Designing a minibinder against cyanovirin

The target is a cyanovirin from Pseudomonadota, possibly a single domain of the full protein. Its site consists mostly of strands, which mix aromatic and small polar side chains with accessible backbone.

Target sequence: MSRFIPAGSYQKTASHINSNLYGKARRRDQSWIASGFNISSLSGGLVNYDGALQSENDSLPVTGFIPNGSYQQTTENIAVALTAYCQKRDGSWQWASLDITSYKQGDGDIANIDGELKIQK

Starting binder, 84 residues: MSIEELKKEIKKKLMEAFKEDPKFFKNPKKISKFVPDKFKDPEIQQVVFLVALIIGAHYPDPSEEEFEEALDNLLDQLLKQLKQ

Here is the predicted structure of the unmutated complex.
């Protein structure tokens, strides 16, 4: 069980469920590059090392789905995507994503609706 | 297949798709069809799906060179994380 993977009925009909943090991270030369980190099993925080996001044991647990860490000071447009391989009504499968950057308890069930991840209130 | 060989294969196919349609990665339905059409291993499909999604989110109209640089960097990061 991961603190960064939300509960929901989607889990019954999905596989390869992951939570992924991404954003534009600043490099040492002051340029910015799109970077990402699979936070599904992250137990600590993140740091930005020359435009690459890396894990580090540097912060206390948080509520919500954005990990703590100094990376936040040098990373723009931070977002978290829930990704999963979801079963469609016809039995075939497709990859889907849902922006969970601001998702929290009380926002509704996350469901797989015909291969698409949706929040249902 | 080695990580370097896998990166080369993924990059080749994504660069070909970009050259054919520079906006393909901004259309979630095109990405969802492209990924299983070009790759059969679900672990690889996940990385490709995520790379396309991230580039689409942060690059509104990349040149071929900008797309390639972002692709190289994301593949280096995300393929490494598969082996964690």
């Amino acid at each position: 069980m991961s603190r960064f993977i939300p509960a929901g009925s989607y889990q019954k009909t999905a596989s390869h469920i992951n939570s992924n943090l991404y954003g534009k991270a600043r490099r040492r030369d002051q340029s910015w590059i799109a970077s990402g980190f699979n936070i599904s099993s992250l137990s600590g925080g993140l740091v930005n090392y020359d435009g690459a996001l890396q894990s580090e044991n540097d912060s206390l647990p948080v509520t919500g789905f954005i990990p703590n860490g100094s990376y936040q000071q040098t990373t723009e447009n931070i977002a978290v995507a829930l990704t999963a391989y979801c079963q469609k009504r016809d039995g075939s499968w497709q990859w889907a994503s849902l922006d969970i950057t601001s998702y929290k308890q009380g926002d509704g069930d996350i469901a797989n609706i015909d291969g698409e991840l949706k929040i249902q209130k | 297949m080695s990580i370097e060989e896998l990166k080369k294969e993924i990059k080749k196919k994504l660069m070909e798709a970009f050259k054919e349609d520079p906006k393909f990665f901004k259309n979630p339905k095109k990405i969802s069809k492209f990924v299983p059409d070009k790759f059969k291993d679900p672990e690889i499909q996940q990385v490709v799906f995520l790379v396309a999604l991230i580039i689409g989110a942060h690059y509104p109209d990349p040149s071929e060179e900008e797309f390639e640089e972002a692709l190289d960097n994301l593949l280096d990061q995300l393929l490494k994380q598969l082996k964690q």

The binder's third helix lies across target Y22, T83 and W95, while its fourth follows target residues I33 to N38. Below, residues belong to the binder unless marked as the target's. All structures and binding effects here are computed predictions, and none is measured. Each mutant is made from the best design so far and compared with it.

1. What does L50H+L78F do in the third and fourth helices? Its predicted effect is negative. H50 keeps leucine's contact with target N20, adds a hydrogen bond there and reaches target T83, while F78 extends from target G36 to F37 and N38. The added contacts do not explain the decline, and the starting design stays.

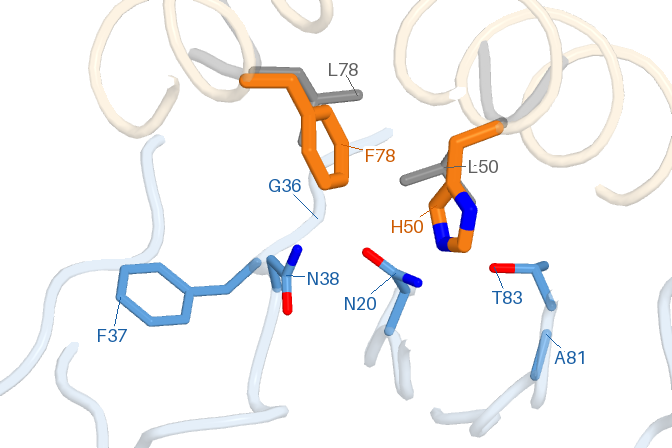
L50H+L78F near target N20, T83 and G36 to N38, with old side chains gray, new ones orange and target residues blue. The close-ups each come from a single predicted structure, whose polar contacts are dashed; a bond that most other predictions lack is treated as absent in the text.

2. How does I54V+Q81K fare in the same two helices? It is inferior by the score. The smaller V54 still rests against target Y22, but K81 loses glutamine's hydrogen bonds to the backbone of target G36 and N38, along with its packing against target F37. Either substitution could be responsible.

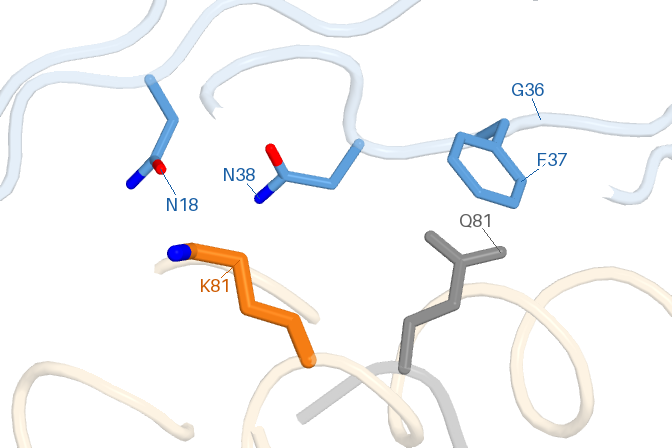
Q81K beside target G36, F37 and N38.

3. Does shortening an acidic side chain with E69D matter? The predicted effect is about neutral. Like glutamate, aspartate at this fourth-helix position forms a salt bridge with target R27 and touches target I33, so either length seems to serve. The substitution is not carried forward.

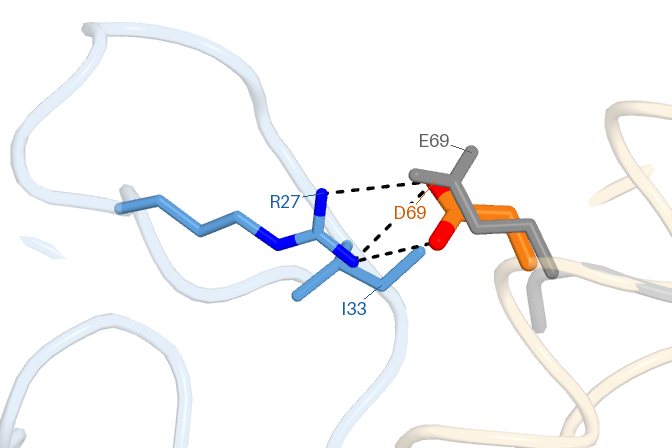
E69D with target R27 and I33.

4. What comes of adding two leucines, K29L+A70L? The predicted effect is negative. Position 29, in the second helix, has no lasting target contact before or after. Position 70, in the fourth, goes from grazing target I33 to grazing target A34 too. These marginal contacts offer no clear explanation.

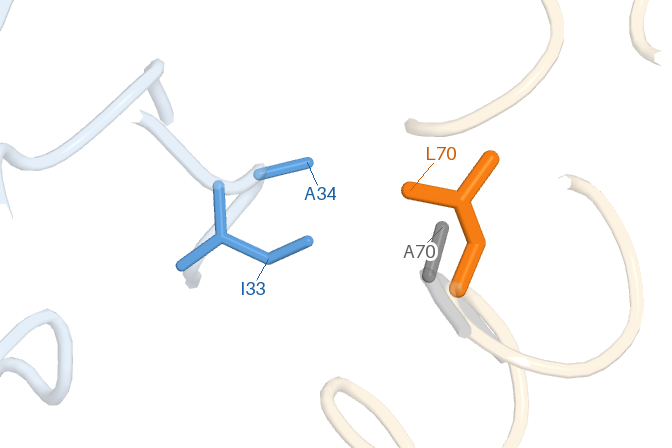
A70L near target I33 and A34.

5. What happens when L53D puts a charge in the third helix? The mutant is far inferior by the score. L53 only brushes target Y22, A81 and S97, and aspartate keeps just the last of these. A plausible cost is shielding a charge from water without giving it a partner.

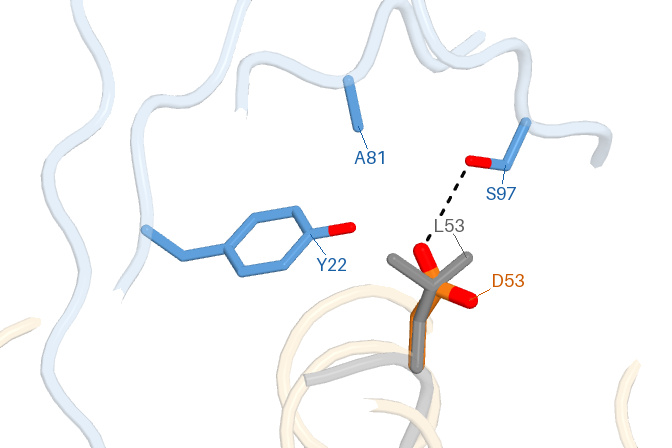
L53D near target Y22, A81 and S97.

6. How does H58W+Q81V compare? Its predicted effect is negative. In the third helix, the larger W58 meets the same target residues as histidine: Y22, G23, K24 and N77. V81 only skims target N38, and its side chain cannot make glutamine's hydrogen bonds. That loss may contribute, though the pair does not isolate it.

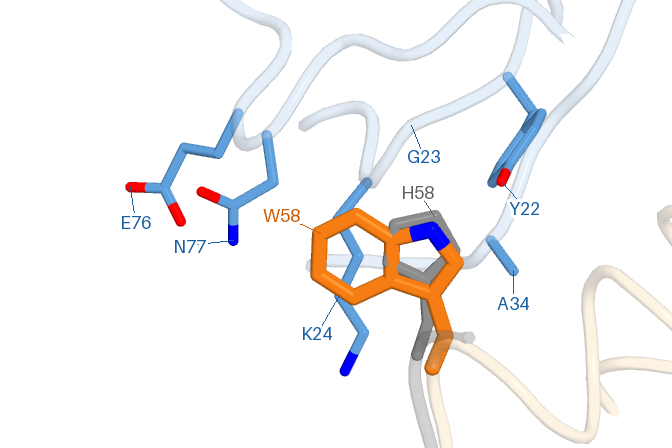
H58W among target Y22, G23, K24 and N77.

7. What does exchanging isomers with I54L do? The predicted effect is strongly negative. Both side chains lie against target Y22, so the contacts do not account for the drop. Leucine branches farther from the backbone than isoleucine, which suggests that exact shape matters here beyond hydrophobicity.

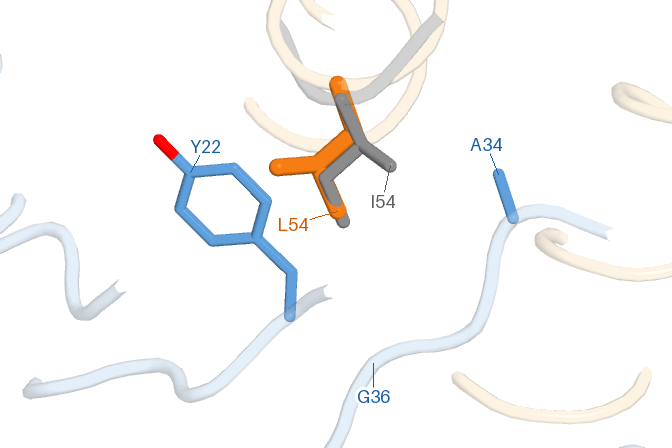
I54L beside target Y22, A34 and G36.

8. How does the small polar side chain of L53T fare? It is inferior by the score. Like aspartate, threonine gives up the light contacts with target Y22 and A81 and stays near target S97. Together, the two mutants suggest that this position prefers nonpolar bulk, with charge an extra penalty.

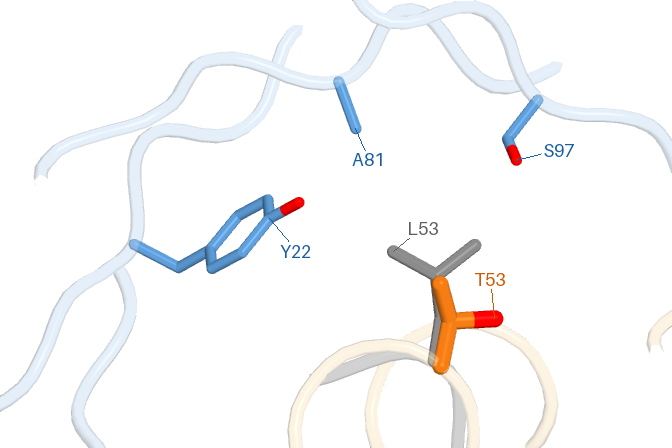
L53T with target Y22, A81 and S97.

9. What follows from P36Q in the second helix? The predicted effect is positive, and this mutant becomes the best design so far. Proline makes no stable target contact, whereas glutamine lies against target Y85 and hydrogen-bonds to it. Binder S32 and V35 also gain packing against target W95. The longer polar side chain probably helps directly, and removing proline may let the helix settle closer.

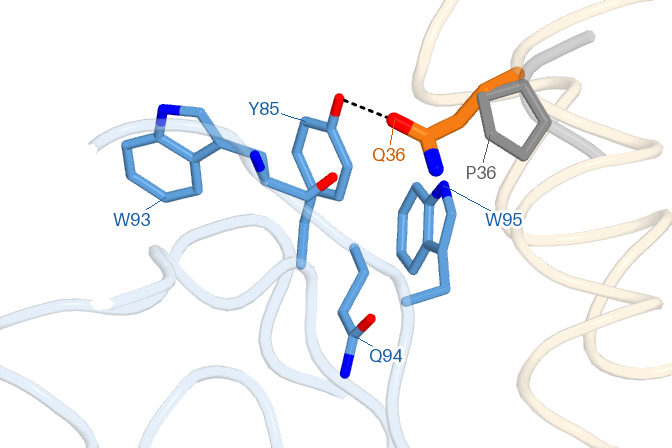
P36Q near target Y85, W93 and W95.

10. What does L78F do as a single substitution? By the score it is about level, so L78 stays. Leucine here touches target F37, and phenylalanine adds target G36 and N38 without a net gain. This points toward L50H as the liability in the first mutant, although the background now includes Q36.

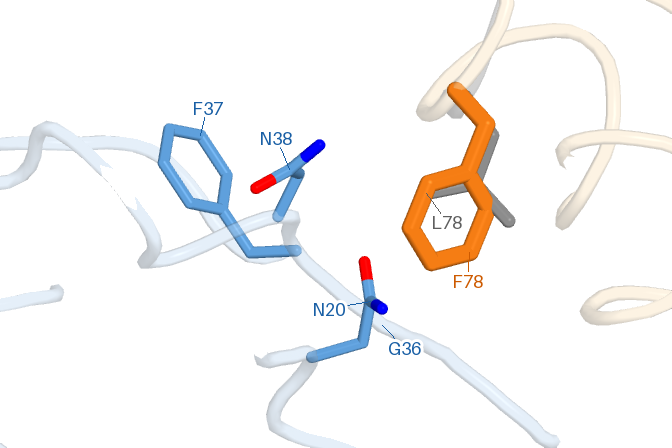
L78F beside target G36, F37 and N38.

11. Where does Q36P+I54R leave the design? The mutant is far inferior by the score. Restoring proline removes the hydrogen bond and packing with target Y85. R54 still meets target Y22, but binder A57 no longer does. A long, charged side chain may fit this patch poorly, compounding the loss of Q36.

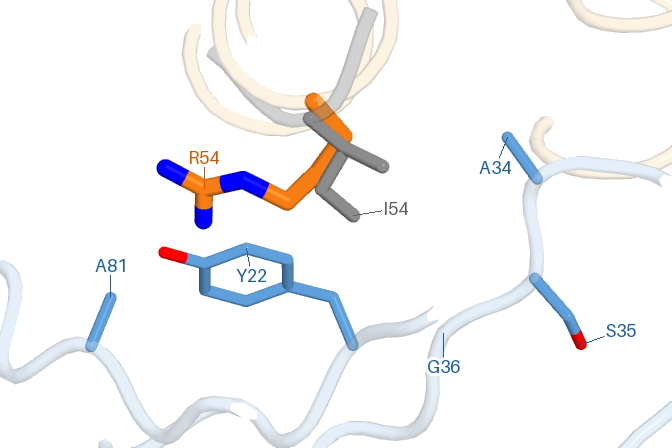
I54R near target Y22, A34 and A81.

12. What is the result of Q46N+L53T, both in the third helix? The predicted effect is negative. The shorter N46 stays against target W95 but moves its hydrogen bond from target N18 to T83. T53 loses faint contacts with target A81 and T83. Since L53T is unfavorable alone, Q46N need not be at fault.

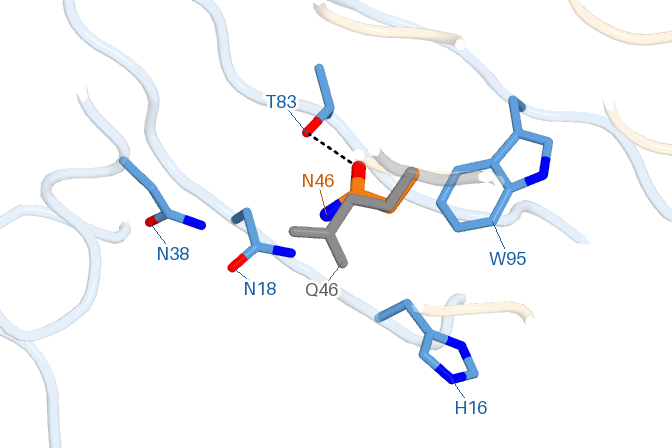
Q46N among target N18, T83 and W95.

13. How does Y59W fare in the loop after the third helix? It comes out inferior by the score. Tryptophan preserves the packing against target K24 and A34 but loses tyrosine's hydrogen bond to the latter's backbone. The salt bridge from E69 to target R27 also disappears. Tyrosine's hydroxyl seems better placed for this strand than the larger ring.

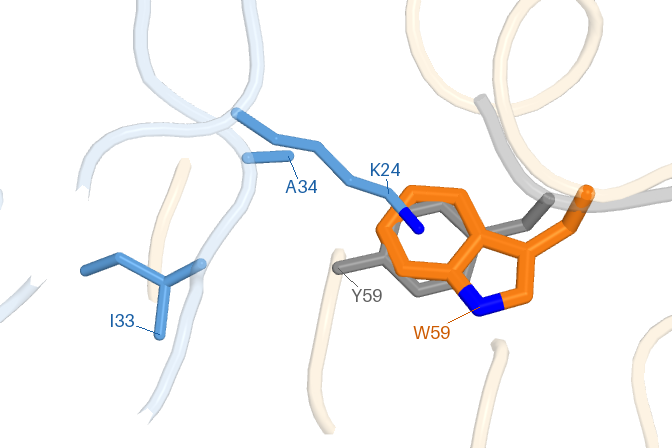
Y59W with target K24, I33 and A34.

14. What does L74D bring to the fourth helix? Its predicted effect is strongly negative. Aspartate trades leucine's packing against target A34 and S35 for a hydrogen bond to the backbone of target G36, and binder Q77 loses its hold on target S35. The new bond probably cannot repay the cost of burying a charge.

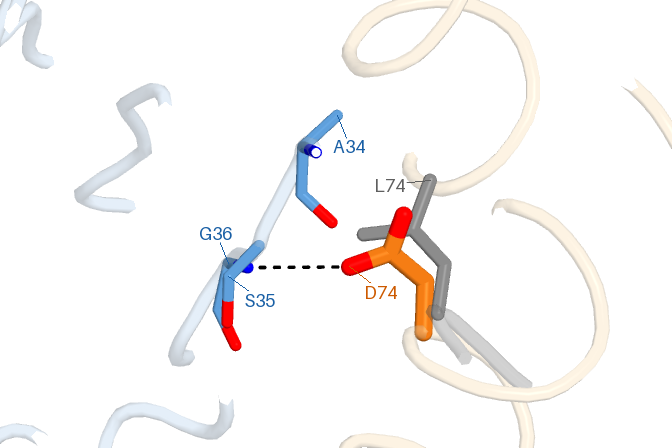
L74D beside target A34, S35 and G36.

15. What happens when Q46W enlarges a third-helix side chain? The predicted effect is roughly neutral, and Q46 is retained. Tryptophan replaces the hydrogen bond to target N18 with bonds to target N20 and T83, and lies against target N18, N38 and W95. There appears to be room for bulk but little reward for it.

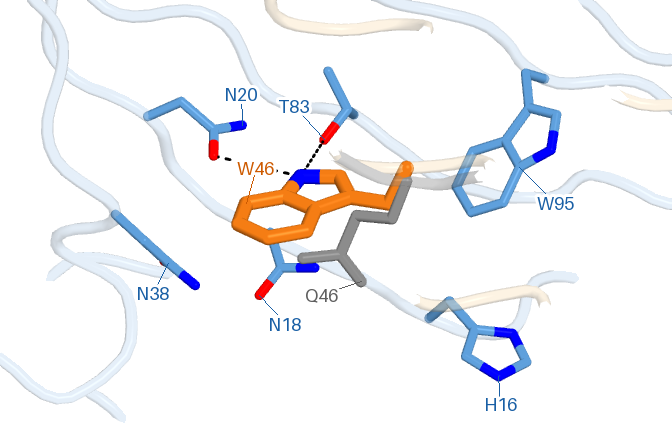
Q46W among target N18, N20, T83 and W95.

16. How does replacing two aromatic residues with F49Q+Y59V turn out? It is far inferior by the score. F49 spans target T83, W95, A96 and S97, of which glutamine keeps only W95. V59 loses target K24 and the backbone hydrogen bond, scarcely reaching target A34. Binder Q36 also leaves target Y85. Both rings plausibly matter for covering the strands, but their shares cannot be separated.

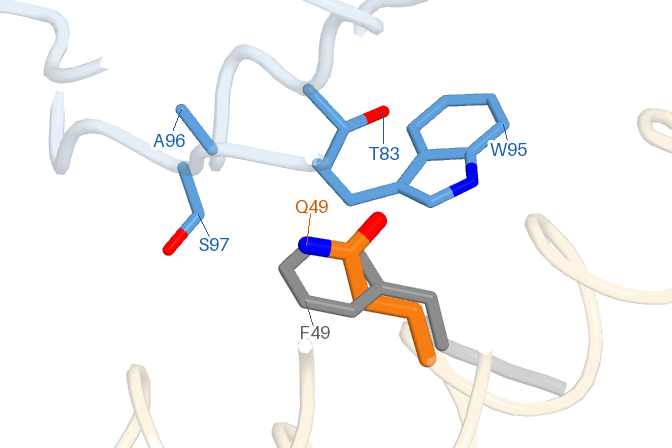
F49Q near target T83, W95, A96 and S97.

17. What does Q36F+L50T change? The predicted effect is negative. F36 still touches target Y85 but cannot form glutamine's hydrogen bond. T50 remains against target N20 with less nonpolar surface than leucine, and binder Q46 loses its bond to target N18. Either substitution may carry the cost.

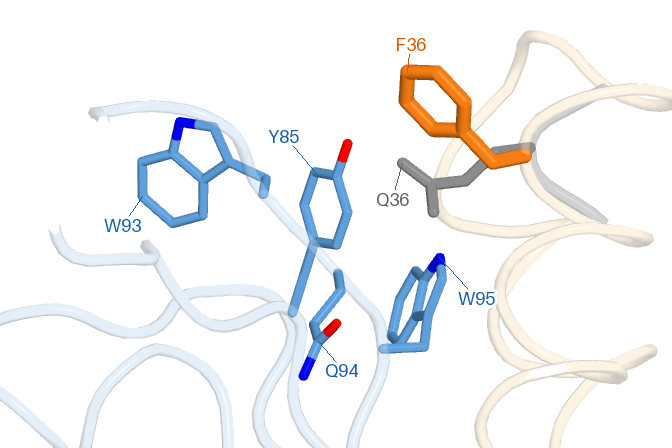
Q36F beside target Y85, W93 and W95.

18. How does P42I+H58L fare at opposite ends of the third helix? It is superior by the score, and both substitutions are kept. Proline touches only target H16, while I42 also reaches target Y85 and W95. L58 keeps target Y22, G23 and K24 and exchanges target N77 for A34. Better nonpolar packing is a reasonable explanation, though neither substitution can be credited alone.

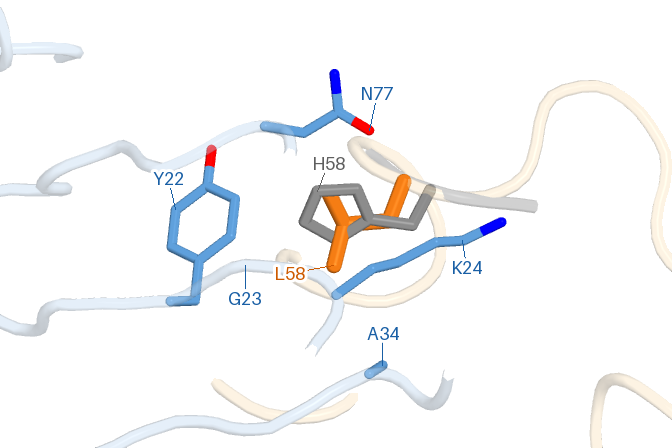
H58L among target Y22, K24, A34 and N77.

The best design overall carries P36Q+P42I+H58L. It is far superior to the start by the score, and its interface is predicted with confidence.

Final sequence: MSIEELKKEIKKKLMEAFKEDPKFFKNPKKISKFVQDKFKDIEIQQVVFLVALIIGALYPDPSEEEFEEALDNLLDQLLKQLKQ

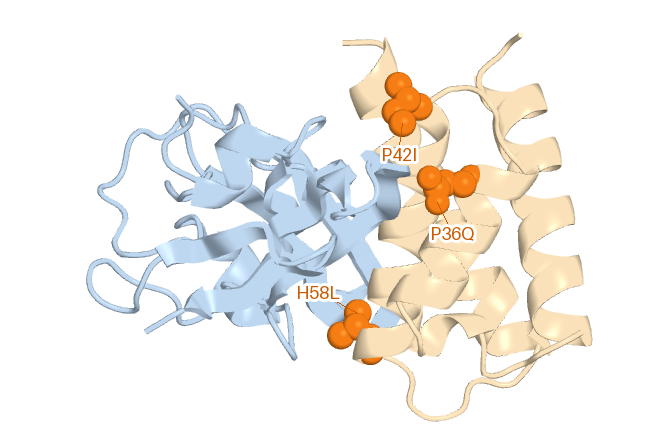
The final complex, with the target pale blue, the binder pale orange and the side chains of P36Q+P42I+H58L as orange spheres.

The predictions favor a binder that covers the target's aromatic patches with well-fitted nonpolar side chains and surrounds them with hydrogen bonds. Around target Y85 and W95, that means an aromatic F49 and a glutamine at 36 that can both pack and bond. Against target Y22, it means isoleucine at 54, with leucine nearby at 53. The nonpolar I42 and L58 are favored as a pair.

Along target I33 to N38, the favored designs keep a hydrophobic L74 and bond to the backbone through Y59, N73, Q77 and Q81, while either acidic residue at 69 pairs with target R27. The predictions argue against aspartate at 53 or 74, reshaping position 54, and giving up the rings at 49 and 59 together. Larger aromatic side chains at 46 or 78 add contacts without improving predicted binding.